# Refining a minibinder against a Bacteroides NifU domain protein

The target was the NIF system FeS cluster assembly NifU N-terminal domain-containing protein from an unclassified Bacteroides.

Target sequence: MVTIRKILKDCGYSDKAIAYYINRVNVGVIDKPTIQHAITGPCGDTIEYYFIIESNVIREVKFLAIGCPGIYSSGSALTTMILGKTPEQAIRLHVEDIVDFLEGVPEMKMECVVLAKKGMDEALVNL

Starting minibinder: RKKYRPLGKVVLDFSPEEGASEEIFEEADRILESIIKKNPDKKLFVEIRITLTSFQVTIYIEE

Predicted starting complex, target first:
């Protein structure tokens, strides 16, 4: 039996990365966000973040994306990792931290992780 | 280096409010299984893209 989950595993996604993608963790919009920012990569993949920031703490964060499962897994991971943190703490995260949190993604999807991190950094440095 | 040729593309639509539900994933699974059964001796590669309103599966054949 062939499933989307099996295909993703065969490509090198971990069980955790697949679970975050399938469950759409933190996918959505926020009405009247403190910050709304989108970034588009060279291949047309896009990720858009929505933040509520109060007292220098990220209180809520959601994202939308257009792209592969890699951009969704990365967005879901990153938004989970930064909830409750300050923008400065979030910016200090590295791409490697995201990959470690997800317990692995395919090497050819590393540009998705980079794009997700870059988009978040751009959103937060303009505070 | 191996080459891949597009075989076909499946697009499953969803509303932006509901997103890609489990039913969308289940339908994608059924369609993929059907395509694989129709191409039993071929090595297939699958690319998945999600937009705000669609779940897209592009199937390639390895030459």
């Amino acid at each position: 039996m062939v499933t989307i989950r099996k295909i993703l595993k065969d490509c090198g996604y971990s069980d955790k990365a697949i679970a975050y993608y399938i469950n759409r963790v933190n996918v959505g919009v926020i009405d009247k966000p403190t910050i709304q920012h989108a970034i588009t990569g060279p291949c047309g993949d896009t990720i858009e973040y929505y933040f509520i920031i109060e007292s220098n703490v990220i209180r809520e964060v959601k994202f939308l994306a257009i792209g592969c499962p890699g951009i969704y897994s990365s967005g879901s991971a990153l938004t989970t990792m930064i909830l409750g943190k300050t923008p400065e703490q979030a910016i200090r995260l590295h791409v490697e931290d995201i990959v470690d949190f997800l317990e692995g993604v395919p090497e050819m999807k590393m540009e998705c992780v980079v794009l997700a991190k870059k988009g978040m950094d751009e959103a937060l440095v303009n505070l | 280096r191996k080459k891949y040729r597009p075989l076909g593309k499946v697009v499953l639509d969803f509303s932006p409010e509901e997103g890609a539900s489990e039913e969308i994933f289940e339908e994608a699974d059924r369609i993929l299984e059907s395509i694989i059964k129709k191409n039993p001796d071929k090595k297939l590669f699958v690319e998945i893209r999600i937009t705000l309103t669609s779940f897209q599966v592009t199937i390639y054949i390895e030459e």

None of these binders was made or tested, so all structures and binding effects are predictions.

## The binder's loop and first helix

The first step combined E17R, A20P and E22M. Binder E17 and E22 had no consistent target contact, and A20 only grazed target R24. Following these mutations, the modelled complex showed greatly improved binding. R17 lay against target V29 and formed a salt bridge with D31, P20 met Y72 and hydrogen-bonded to R24 through its backbone, and M22 rested against M1 and I22. Binder E18 and F25 also gained contacts, while some with target V2 and I4 were lost. Complementary charge and added nonpolar surface probably helped, though no single mutation could be credited. The variant became the parent sequence, the best so far and the base for further mutations.

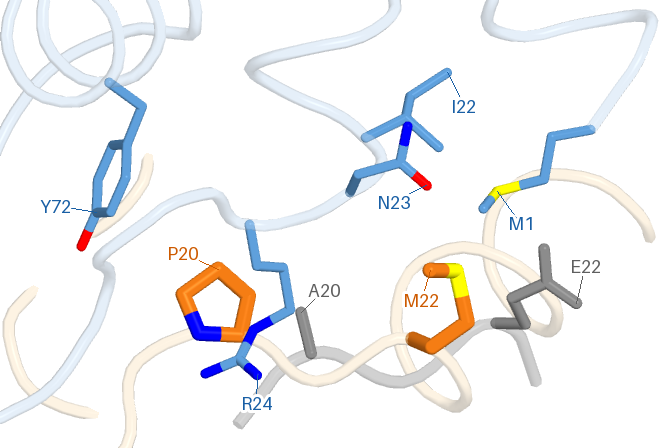
E22M and A20P near target M1, I22, R24 and Y72, with old side chains gray, new ones orange and target residues blue. The close-ups each come from a single predicted structure, whose polar contacts are dashed; a bond that most other predictions lack is treated as absent in the text.

Next came R17L, E18N and F55N. R17 had engaged target V29 and D31, the E18 backbone had bonded to R24, and F55 had brushed Y21. According to the structural model, the set sharply decreased binding, and it was discarded. No reliable bound arrangement emerged. Leucine cannot form the salt bridge, which may have been part of the cost.

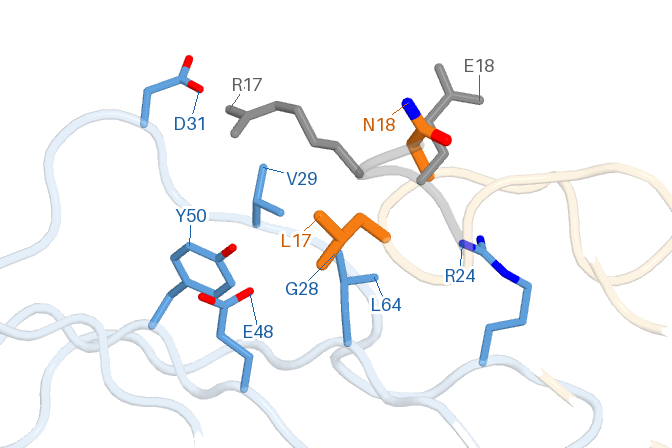
R17L and E18N, overlaid on the parent's pose, near target R24, V29 and D31.

M22W, L32E and E33L followed in the first helix. M22 had contacted target M1 and I22, L32 had leaned on I7, and E33 had skimmed T3. From what the model said, these mutations likely diminished binding severely, so the parent stayed. Again the binder could not be placed with confidence. A bulky tryptophan or a charge beside target I7 could have been responsible.

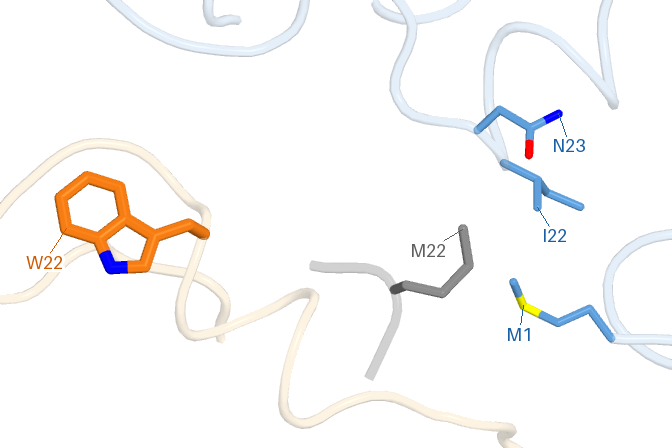
M22W, overlaid on the parent's pose, near target M1, I22 and N23.

## The second strand and its neighbors

I50T changed a residue that touched target Y21 and Y72 and shared a backbone-to-backbone hydrogen bond with G67. Following I50T, the complex showed improved predicted binding, and the mutation joined the parent sequence. T50 kept the backbone bond and Y72 but no longer reached Y21. Binder P20 also lost target Y72, and binder L52 loosened from target I66. Contacts alone did not explain the gain, but a smaller, more polar side chain may sit more comfortably beside the paired backbones.

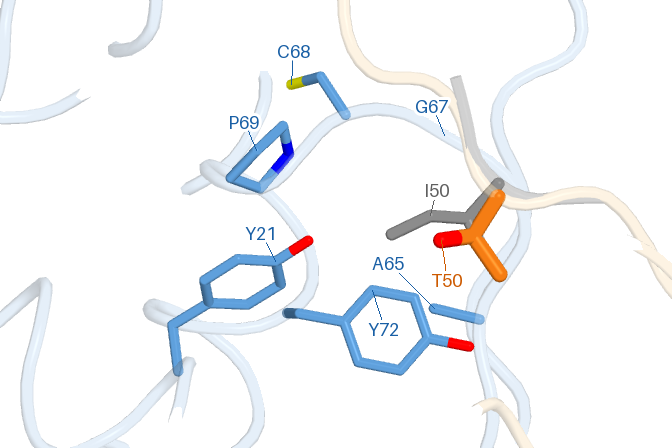
I50T near target Y21, G67 and Y72.

The next step introduced D29S, V46W and T50Y. D29 had contacted target M1, T3 and I4, hydrogen-bonding to the backbone of the latter two. V46 had touched I7, and T50 had met G67 and Y72. According to the structural model, the combination strongly decreased binding, and it was dropped. S29 bonded to the backbone of target M1 and I4 but lost T3, W46 stayed on I7, and Y50 spread across Y21, G67, C68, P69 and Y72, adding a hydrogen bond to Y21. The larger rings may have crowded the interface. Aspartate also suits the exposed backbone NH groups at the start of a helix, so its removal may have mattered.

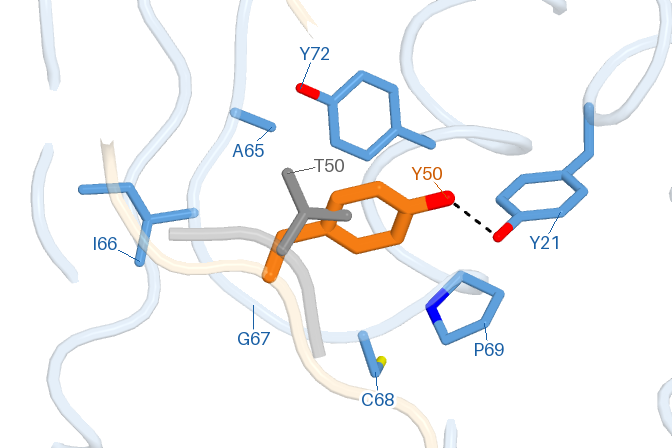
T50Y near target Y21, G67, C68, P69 and Y72.

I48F was then paired with L52R. I48 had touched target P69, and L52 had only slight contact with I66. From what the model said, the pair likely enhanced binding, and both entered the parent sequence. F48 reached target I4, I7 and L8 as well as P69, while R52 lay against I66. The phenyl ring plausibly filled a hydrophobic patch that isoleucine had only partly covered, although it was not tried alone.

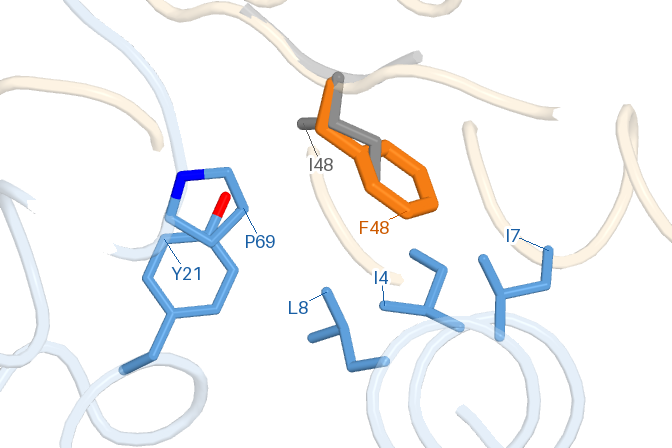
I48F near target I4, I7, L8 and P69.

## The third strand and the rim

K43R, F55W and I61V came together. Binder K43 and I61 had no lasting target contact, and F55 sat at the edge of target Y21. Following these mutations, the modelled complex showed impaired binding, and the parent was kept. W55 hydrogen-bonded to target Y21 and binder P20 regained Y72, while R43 and V61 remained uninvolved. The added contacts gave no clear reason for the decline.

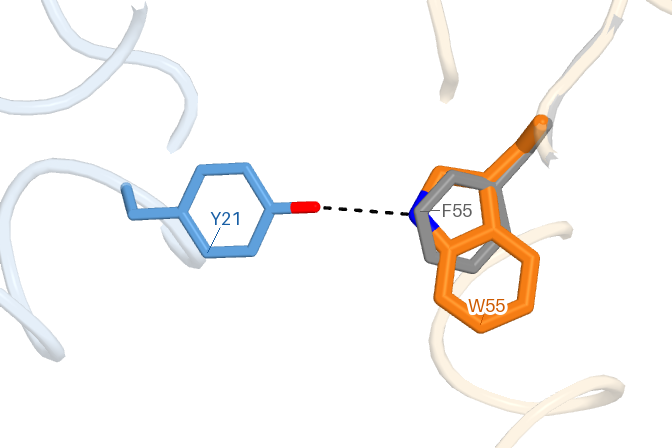
F55W beside target Y21.

E33Y replaced a helix residue that grazed target T3. According to the structural model, it left binding essentially unaffected and was not adopted. Y33 also only grazed T3, suggesting that the ring had little surface to cover.

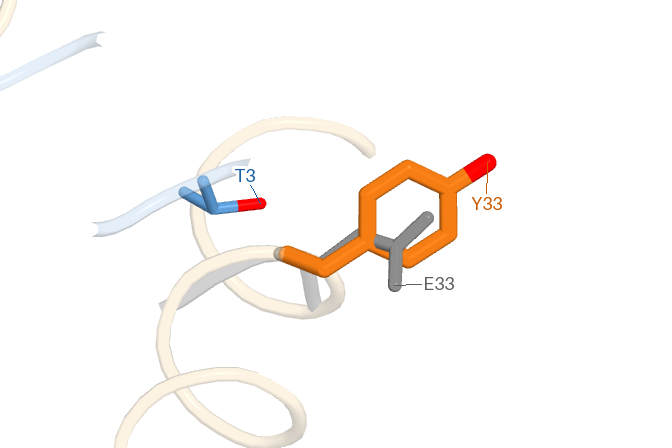
E33Y beside target T3.

Q56E added a charge where the binder had no regular target contact. From what the model said, it likely had little effect on binding, so Q56 stayed. E56 found no partner either, presumably lying too far from the target to matter.

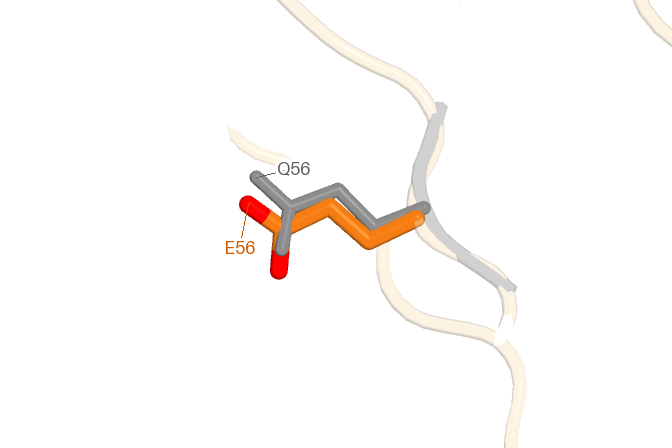
Q56E, with no target residue close enough to be drawn.

F55W was next tried alone, again replacing the ring that brushed target Y21. Following F55W, the complex showed impaired predicted binding, and the parent stood. W55 bonded to target Y21 and binder P20 touched Y72, but binder F48 lost target I4. Tryptophan was thus unfavorable on its own, perhaps because accommodating its bulk cost more than the hydrogen bond returned.

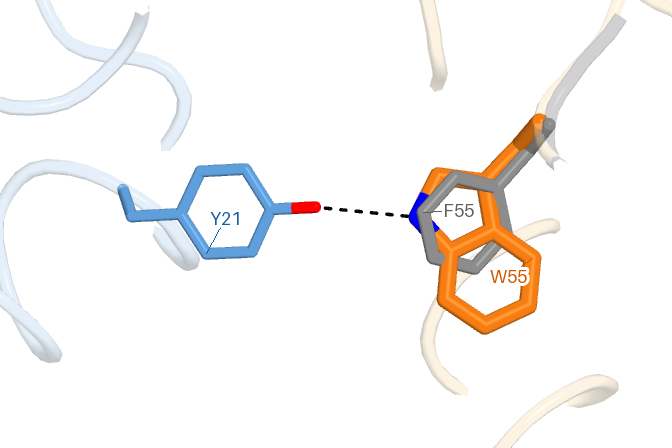
The single mutation F55W beside target Y21.

## Across the helix and strand face

D29E and F48E altered the residue bonded to the backbone of target T3 and I4 and the ring covering I4, I7, L8 and P69. According to the structural model, they greatly decreased binding and were set aside. The binder shifted, and E29 touched I4 without the hydrogen bonds. E48 kept P69 and bonded to Y21 but left I4, I7 and L8, while the binder's loop lost contacts with target R24 and V29. Both a charge in the hydrophobic patch and a longer side chain at position 29 were plausible causes.

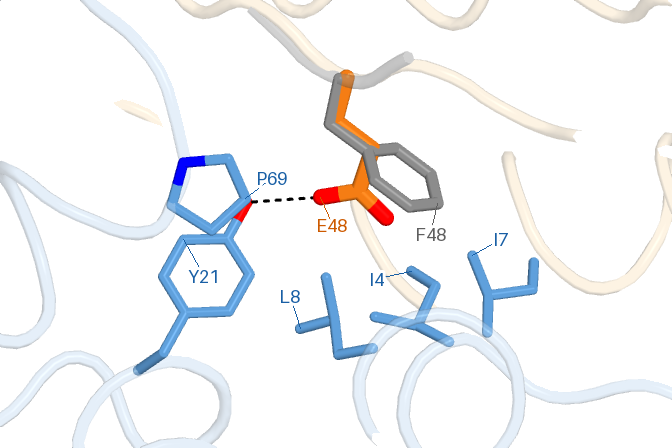
F48E near target I4, I7, L8, Y21 and P69.

R52Q changed the residue lying against target I66. From what the model said, it likely made little difference to binding, and R52 remained. Q52 had only a light contact with I66. Arginine therefore seemed dispensable, pointing to F48 as the likelier source of their earlier joint gain.

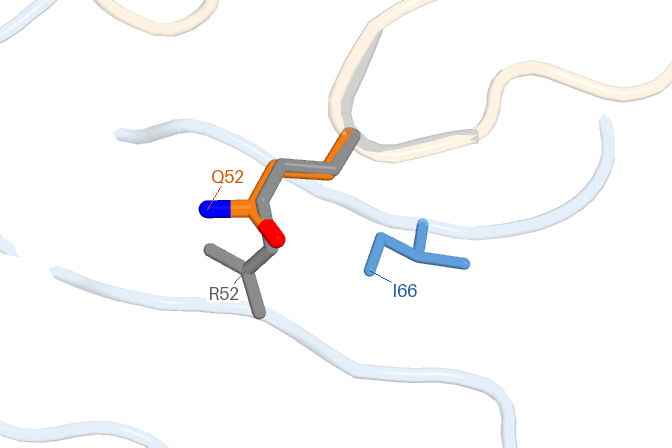
R52Q beside target I66.

Another step combined F45R, R49F and F55W. Binder F45 had no persistent target contact, R49 had touched target G67 and formed a salt bridge with D45, and F55 had skimmed Y21. Following these mutations, the modelled complex showed impaired binding, and none was kept. R45 stayed uninvolved, F49 contacted I66 and G67 without the salt bridge, and W55 again bonded to Y21. Binder F25 lost target R24. Because F55W was unfavorable alone, the value of the salt bridge remained uncertain.

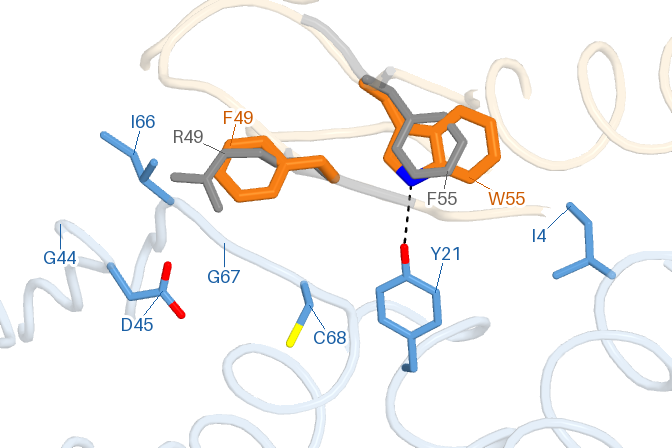
R49F and F55W near target Y21, D45, I66 and G67.

E18Q, E26I and L32E followed. The E18 backbone had bonded to target R24, E26 had touched M1, and L32 by now lay loosely against T3, I4 and I7. According to the structural model, the set sharply decreased binding, leaving the parent in place. No trustworthy pose was found. L32E had now appeared in two such variants, suggesting, without isolating it, that charge was poorly tolerated there.

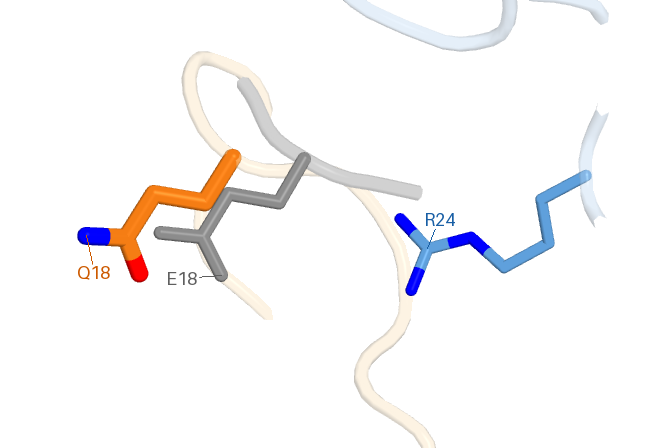
E18Q near target R24.

E33L, on its own, replaced the glutamate that skimmed target T3. From what the model said, it likely had no appreciable effect on binding, and E33 was retained. L33 touched T3 just as lightly. Although the parent had since changed, this made M22W or L32E the likelier cause of the earlier loss involving E33L.

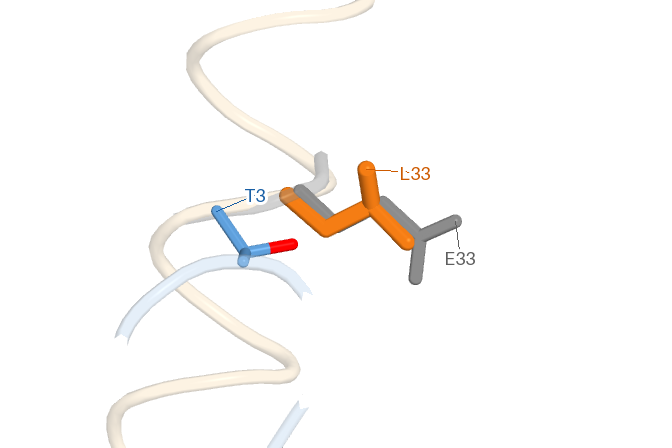
E33L beside target T3.

R17K, E26D and F48D were tried together. R17 had engaged target V29 and D31, E26 had touched M1, and F48 had covered I4, I7, L8 and P69. Following these mutations, the complex showed severely impaired predicted binding, and the parent was kept. The binder moved, K17 touched D31 without a salt bridge, and D26 lost the target. D48 left the hydrophobic patch for Y21, G67 and Y72, and the binder loop's bonds to target R24 disappeared. As with glutamate, an acid at position 48 probably suited the patch poorly, though the other mutations may have contributed.

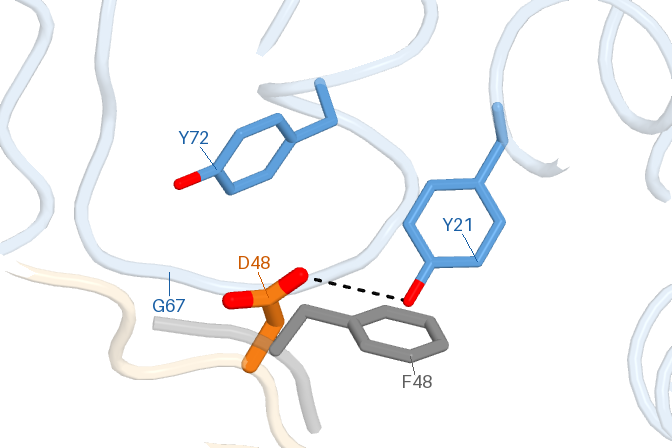
F48D near target Y21, G67 and Y72, with the old binder overlaid on the new pose.

## What the target wants from a binder

The best design carried E17R, A20P, E22M, I48F, I50T and L52R. It had a confidently modelled interface and was predicted to bind far better than the start.

Final sequence: RKKYRPLGKVVLDFSPREGPSMEIFEEADRILESIIKKNPDKKLFVEFRTTRTSFQVTIYIEE

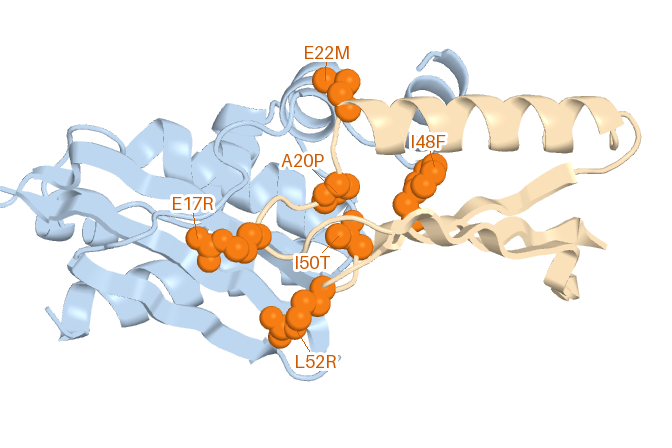
The whole final complex, with the target pale blue, the binder pale orange and side chains that differ from the start as orange spheres.

The predictions favored nonpolar side chains over the target's hydrophobic surfaces: binder F48 on target I4, I7, L8 and P69, V46 on I7, and M22 and F25 around M1 and I22. A compact threonine suited binder position 50, beside the backbone bond to target G67. The favored design also held polar anchors, with binder D29 bonded to the backbone of target T3 and I4, R17 paired with D31, R49 paired with D45, and the backbones of E18 and P20 bonded to R24.

Binder positions 33, 52 and 56 tolerated the alternatives tried. The predictions argued against tryptophan at 55 and, less directly because other mutations accompanied them, against acids at 32 or 48 and large rings at 22, 46 or 50. They favored side chains matched to the local space and chemistry over those that simply added contacts.